# A three-helix minibinder meets an HxlR-type helix-turn-helix protein

The starting design is an 84-residue, three-helix minibinder that lies across an HTH hxlR-type domain-containing protein from Oscillospiraceae. Every structure and outcome here comes from computer prediction, with nothing measured at the bench.

Target sequence: MKSQNPRELSPVEVCFRLVGGKYKGAILWYLAKKGPLRFSELVKSLPQVNPKMLTQQLRAMELDGVVSRTVYPEVPLRVEYAITPFGASLFPVIQAAHQWGLNYVRGLPEEQAPHTPKSRPCYQEDWQP

Starting binder: DPLADQLISQYRLMEARAQQLGYPQDARDSREVADALRDADRADERARRDGTPEAEREANRLYRRYFRLEDRGYRRHERRRRAQ

Co-folded model of the target and the binder:
């Protein structure tokens, strides 16, 4: 934990500490929708993801108790990541953020957009299953 | 990284078990995944410490190698399972 006792943070700050990192919302979304996934399956589910960054986010989410890693002692070894019950409790927040983002983007005036919606970065695709 | 060290150790144990069971291809695959993860983890540590573009590119390349080998090992296993 880099900072303060969670009881010293506003409730919104507590939540953002858990879901605010790059890819964390998308990881929760895919694990909630697809169930347990191996590392390579997550990389494939998140187009243009940096595998190094994905590793860093999974590590942080595992340490925060949001994602679990299960090692099946088989030949070959099988390692899967899954959303925990604690992580699942965050899904309504992720769902609300997703819906708000969709509504916000759909409401942008064409004149104010620096580019057409077609030319925007692919991060909008990361918000949809 | 202790989480990476745990996985590396598990892959090395699986290498040994695969050799004991007479599965040399699985043993080689397990060793390669363990080595790739170790190399990627060490490169990530160096990139965080050094902060140079060269160190970051190396870490990214090694994590891509880890991704490919983990995926390949699983795909080979699935093909063998279906052939039985």
């Amino acid at each position: 934990m880099k900072s303060q006792n969670p009881r010293e943070l506003s409730p919104v700050e507590v939540c953002f500490r858990l879901v605010g990192g790059k890819y964390k919302g998308a990881i929760l979304w895919y694990l909630a929708k697809k169930g347990p996934l191996r590392f390579s399956e997550l990389v494939k589910s998140l187009p243009q993801v940096n595998p190094k960054m994905l590793t860093q986010q999974l590590r942080a989410m595992e340490l925060d108790g949001v994602v679990s890693r299960t090692v099946y002692p088989e030949v070959p070894l099988r390692v899967e990541y899954a959303i925990t019950p604690f992580g699942a409790s965050l899904f309504p927040v992720i769902q609300a953020a997703h819906q708000w983002g969709l509504n916000y983007v759909r409401g942008l005036p064409e004149e104010q957009a620096p580019h057409t919606p077609k030319s925007r970065p692919c991060y909008q695709e990361d918000w949809q299953p | 990284d202790p989480l990476a060290d745990q996985l590396i150790s598990q892959y090395r144990l699986m290498e040994a078990r695969a050799q004991q069971l007479g599965y040399p291809q699985d043993a080689r695959d397990s060793r390669e995944v363990a080595d790739a993860l170790r190399d990627a983890d060490r490169a990530d540590e160096r990139a965080r410490r050094d902060g140079t573009p060269e160190a970051e590119r190396e870490a990214n390349r090694l994590y891509r190698r880890y991704f490919r080998l983990e995926d390949r090992g699983y795909r080979r296993h699935e093909r063998r399972r279906r052939a039985q």

The binder's helix 1 runs from the target's R59 to its loop at P73 to L77. Helices 2 and 3 meet at the target's K52, and helix 3 continues past its R38, S40 and K44.

## The target's loop and the face of helix 3

Could M to A at position 14, Y to F at 23 and E to A at 70 tighten the binder's hold? No, the predicted hold is looser. The binder's M14 lies along the target's P73, E74, V75 and L77, while alanine reaches only L77. Position 70 loses a salt bridge to the target's R38 and a hydrogen bond to S40, and position 23 a faint touch on its V75.

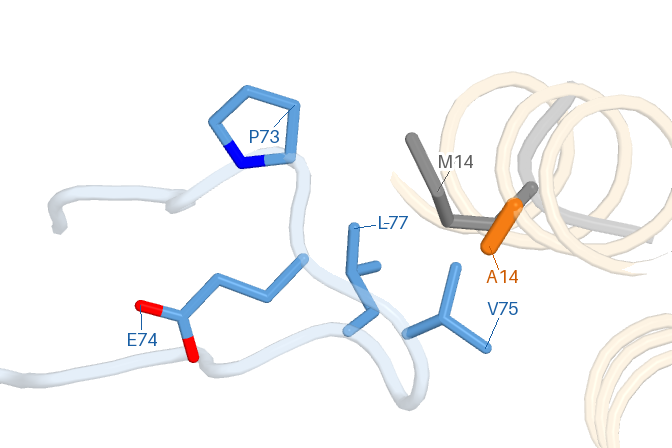
M to A at 14 beside the target's P73 to V75 and L77, with the old side chain gray, the new orange and target residues blue. Here and below, any dashes link polar atoms that lie close in one sampled model; the text follows the consensus of the predictions, so the two can differ.

Which binds more strongly, the starting design or one with Q to K at position 10, R to Y at 64 and D to S at 71? The starting design, by a wide predicted margin. The variant has no reliable placement. Serine cannot reproduce the binder's D71 salt bridges to the target's R38 and K44, and lysine brings charge to its greasy V71 and L77.

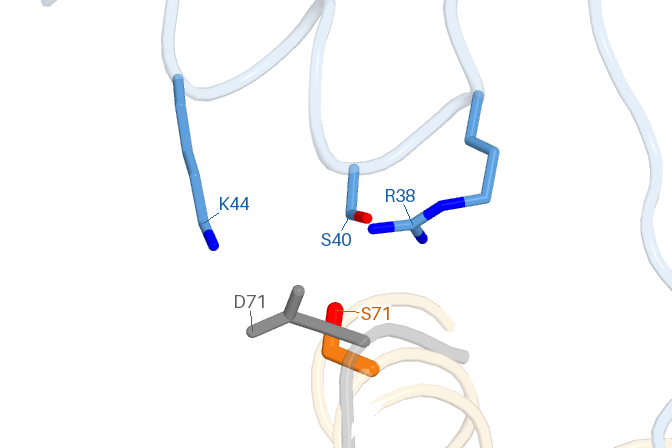
D to S at 71, overlaid on the earlier pose, near the target's R38, S40 and K44.

How do D to W at position 26, Y to I at 63 and H to Y at 77 change binding? They sharply erode predicted binding, leaving the pose uncertain. The binder's Y63 spans the target's P51, K52 and T55, probably too much ground for isoleucine. The other edits add bulk beside the target's V75 and P76.

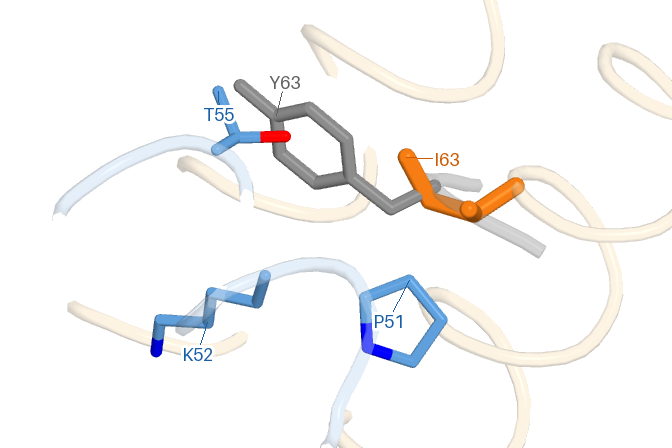
Y to I at 63 with the target's P51, K52 and T55.

Weaker or stronger with Q to Y at position 10, E to W at 70 and R to Y at 80? Much weaker in the model, with no dependable pose. Tyrosine may crowd the target's V71 and L77, and tryptophan cannot pair with the charge on its R38. The binder's R80 has no lasting contact to lose.

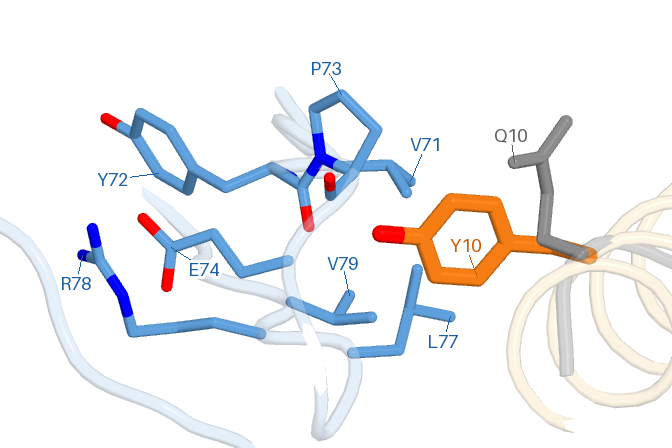
Q to Y at 10, overlaid on the earlier pose, near the target's V71, L77 and V79.

## The target's basic patches

Could D to M at position 26, D to H at 71 and Y to E at 74 give a tighter hold? No, the computed hold is far looser. The newcomers do find partners: the binder's M26 lies on the target's P73 to V75, H71 hydrogen-bonds to its Y81, and E74 pairs with its R38. But the binder shifts, losing position 71's salt bridges and helix 1's hydrogen bonds to the target's R69. New contacts need not make a better interface.

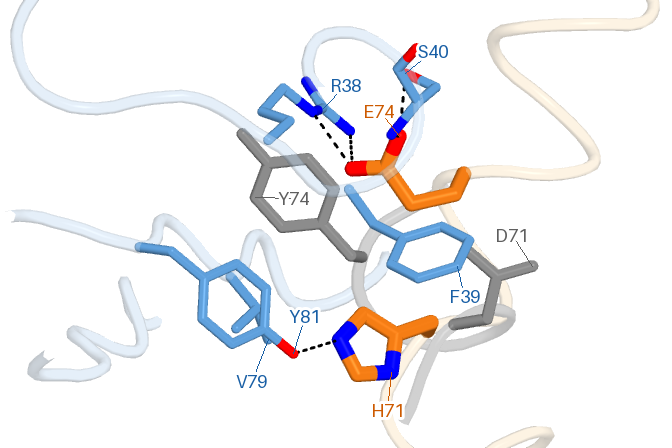
Y to E at 74 and D to H at 71 near the target's R38, S40 and Y81, with the old binder overlaid on the new pose.

How does a variant with Y to E at position 23, E to W at 70 and Y to Q at 74 rank against the starting design? Far below it in predicted binding, and without a settled pose. The acid at 70 is gone again, as is the binder's Y74 ring, which rests on the target's R38 and R78. Arginines offer flat faces that suit aromatic rings.

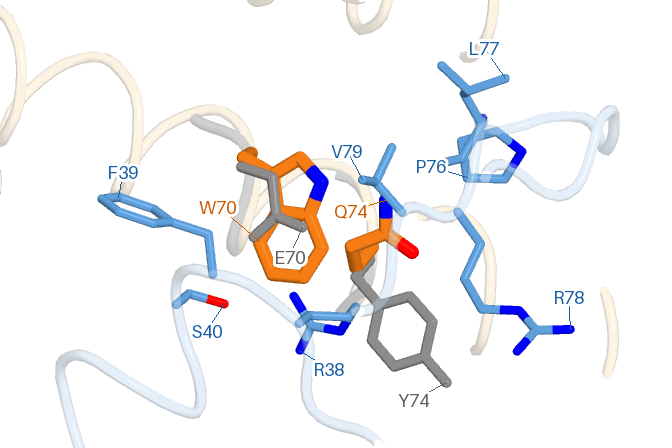
Y to Q at 74 and E to W at 70, overlaid on the earlier pose, near the target's R38, S40 and R78.

What happens to binding with D to S at position 44, N to Y at 60 and R to K at 64? It is predicted to fall steeply, and no clear pose emerges. In the starting design, D44 pairs with the target's K52, N60 hydrogen-bonds to its N50, and R64 leans on its P51. Disturbing these neighbors together may undo their fit.

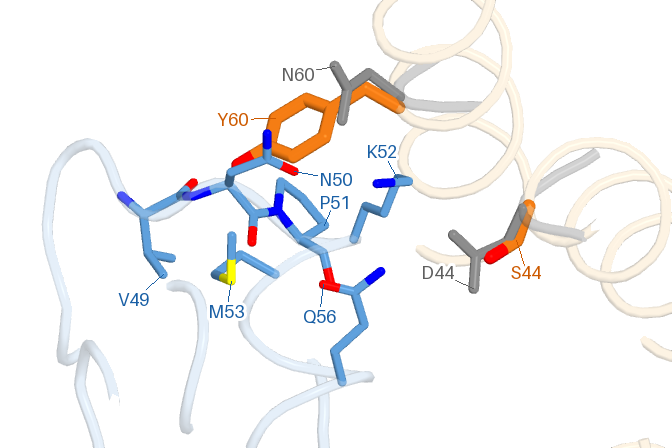
N to Y at 60 and D to S at 44, overlaid on the earlier pose, near the target's N50, K52 and Q56.

Is the binder weaker or stronger with Q to Y at position 10, E to R at 70 and Y to F at 74? Far weaker by prediction, with its placement in doubt. Arginine at 70 would face the target's R38, turning attraction into likely repulsion. Phenylalanine keeps the ring at 74, but its own effect cannot be separated out.

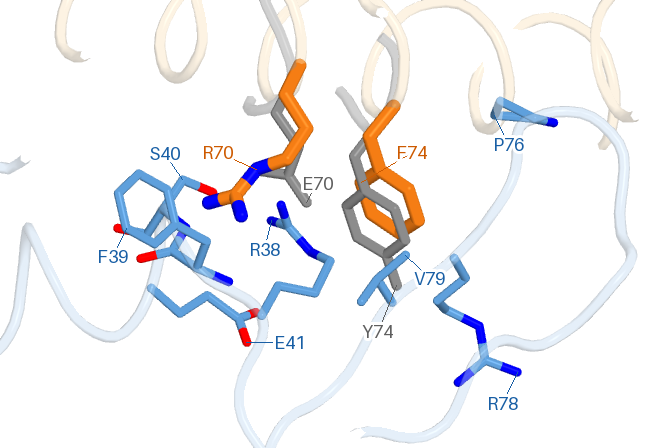
E to R at 70 and Y to F at 74, overlaid on the earlier pose, near the target's R38, S40 and R78.

Could L to M at position 7, Y to Q at 11 and D to E at 71 firm up the hold? No, the modelled hold is much looser and the pose unresolved. The binder's L7 and Y11 cover the target's V79 and L77, and glutamine is a poor substitute on such greasy surface. Glutamate keeps the charge at 71, though its extra length may misplace it.

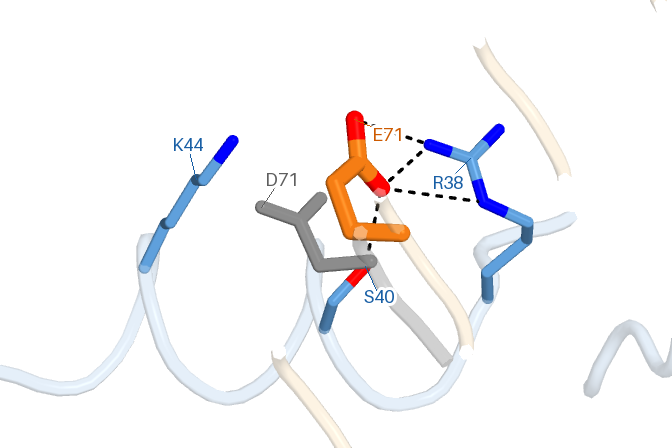
D to E at 71 with the target's R38, S40 and K44.

## Helix 1 and the target's R59

Which binds more strongly, the starting design or one with L to F at position 3, D to N at 44 and Y to L at 66? The variant appears stronger in the prediction and becomes the best design so far. The binder's F3 rests on the target's R59 and R69, giving up leucine's contacts with E62 and L63. Its N44 trades a salt bridge to the target's K52 for a hydrogen bond, and L66 leaves the target's F39. These contacts do not readily explain the gain.

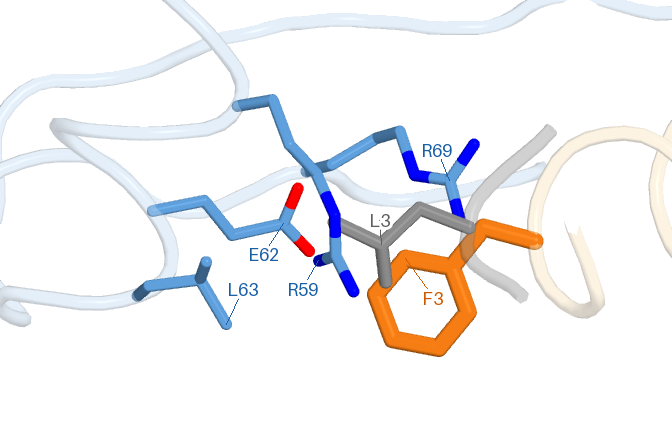
L to F at 3 with the target's R59, E62, L63 and R69.

How do F to E at position 3, Q to A at 10 and S to Q at 30 affect that design? They boost predicted binding, and all are carried forward. The binder's S30 has no steady partner, whereas Q30 reaches the target's P76 and hydrogen-bonds to the L77 backbone, as the binder's Y74 now does too. Its A10 still touches the target's L77. Securing this loop plausibly outweighs placing the binder's E3 near the target's like-charged E62.

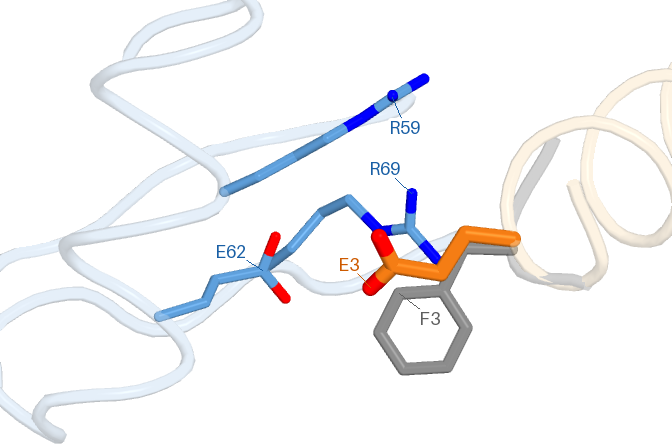
F to E at 3 with the target's R59, E62 and R69.

## Helix 2 and its neighbors at the target's loop

Weaker or stronger with Q to I at position 30, R to Y at 64 and D to Y at 71? Weaker than the best design so far, the model says, and differently posed. Isoleucine touches the target's V75, but its side chain cannot hydrogen-bond to L77. The binder's Y64 adds contact with the target's K52, while Y71 forfeits the salt bridge to its K44.

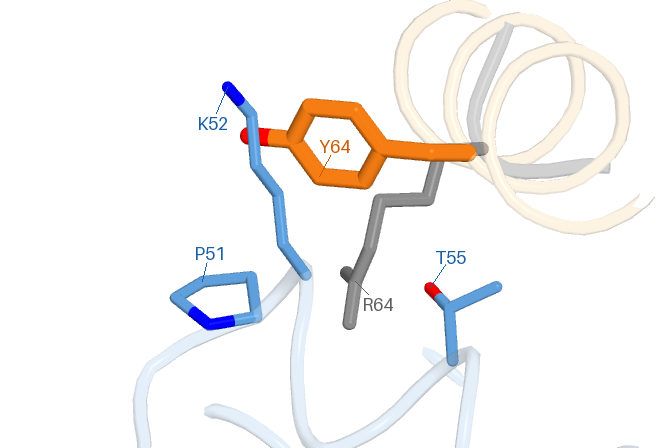
R to Y at 64 near the target's P51, K52 and T55, with the old binder overlaid on the new pose.

Could E to Q at position 3, L to I at 7 and Q to H at 30 improve the grip? No, the predicted grip is far looser. The contacts hardly explain why: the charge conflict at 3 disappears, I7 still meets the target's R69, and H30 keeps glutamine's partners. One clue is that the binder's M14 and R17 lose contacts with the target's V75 and P73, respectively.

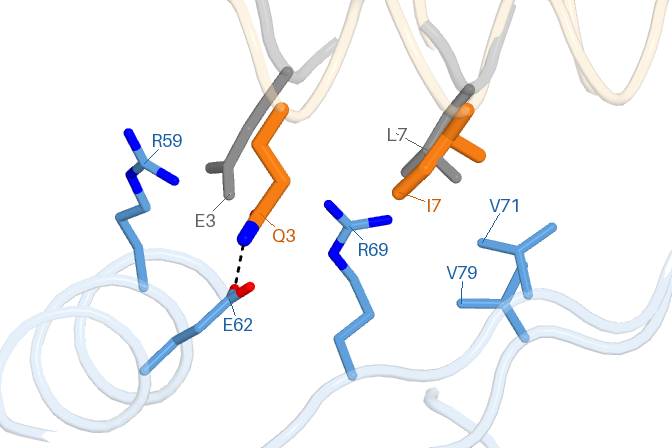
E to Q at 3 and L to I at 7 near the target's R59, E62 and R69.

Which binds more strongly, the best design so far or one with M to S at position 14, Q to A at 30 and H to Q at 77? The best design so far, by prediction. The binder's S14 reaches only the target's L77, and A30 lets go of the loop. Its Q77 gains a hydrogen bond to the target's R38, but E70 loses its salt bridge there.

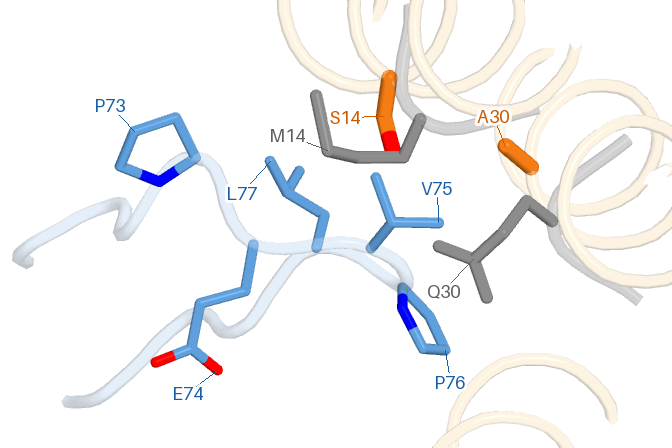
M to S at 14 and Q to A at 30 beside the target's P73 to L77.

What do Q to F at position 30, G to M at 73 and Y to I at 74 do to binding? They cut predicted binding severely, leaving no trustworthy pose. Neither phenylalanine nor isoleucine can supply the side-chain hydrogen bonds to the target's L77 backbone, and methionine may crowd its P76.

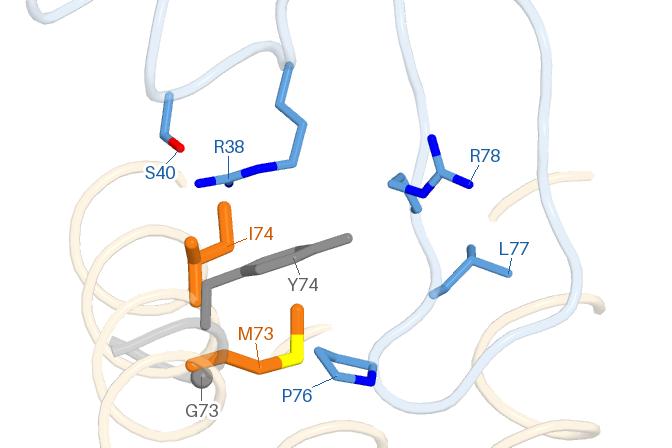
Y to I at 74 and G to M at 73, overlaid on the earlier pose, near the target's R38, P76 and L77.

Weaker or stronger with Q to N at position 6, D to N at 26 and D to N at 71? Much weaker as computed, with no convincing pose. The binder's Q6 only grazes the target's R69, and D26 sits on its V75. Losing position 71's salt bridge to the target's K44 is the more obvious suspect.

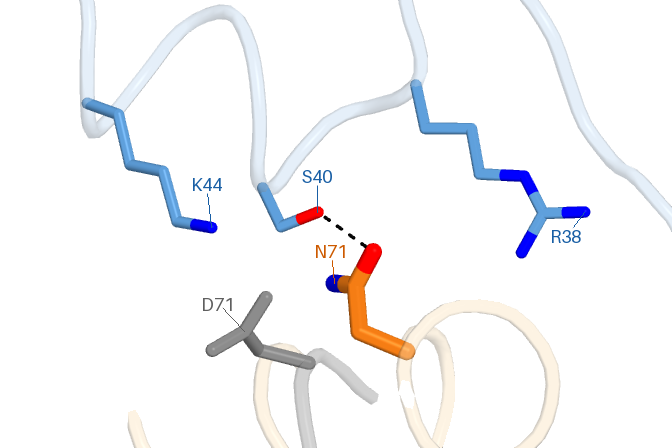
D to N at 71 with the target's R38, S40 and K44.

## What this target wants

The best design overall carries E3, A10, Q30, N44 and L66. It is predicted to bind far better than the start, with a confidently modelled interface.

Final binder: DPEADQLISAYRLMEARAQQLGYPQDARDQREVADALRDADRANERARRDGTPEAEREANRLYRRLFRLEDRGYRRHERRRRAQ

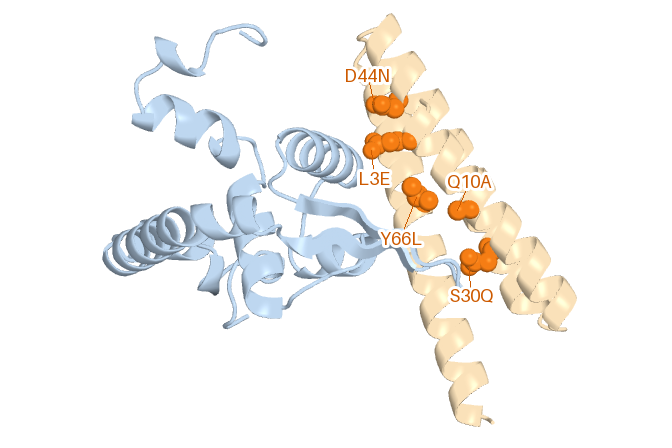
The final complex, with the target pale blue, the binder pale orange and side chains that differ from the start as orange spheres.

Because the edits come in groups, lessons about single positions are inferences. The predictions favor enclosing the target's P73 to L77 loop, with a long hydrophobic side chain at binder position 14 and hydrogen bonds to the loop's backbone from Q30 and Y74. They favor acids at binder positions 70 and 71, facing the target's R38, S40 and K44, and the binder's N60 and Y63 against the target's N50 to T55.

Binder positions 3, 44 and 66 look more forgiving, and position 10 accepts a small residue. The predictions argue against shortening the binder's M14, putting lysine or tyrosine at 10, and replacing Q30, E70, D71 or Y74, where even close relatives appear only in designs predicted to be weaker.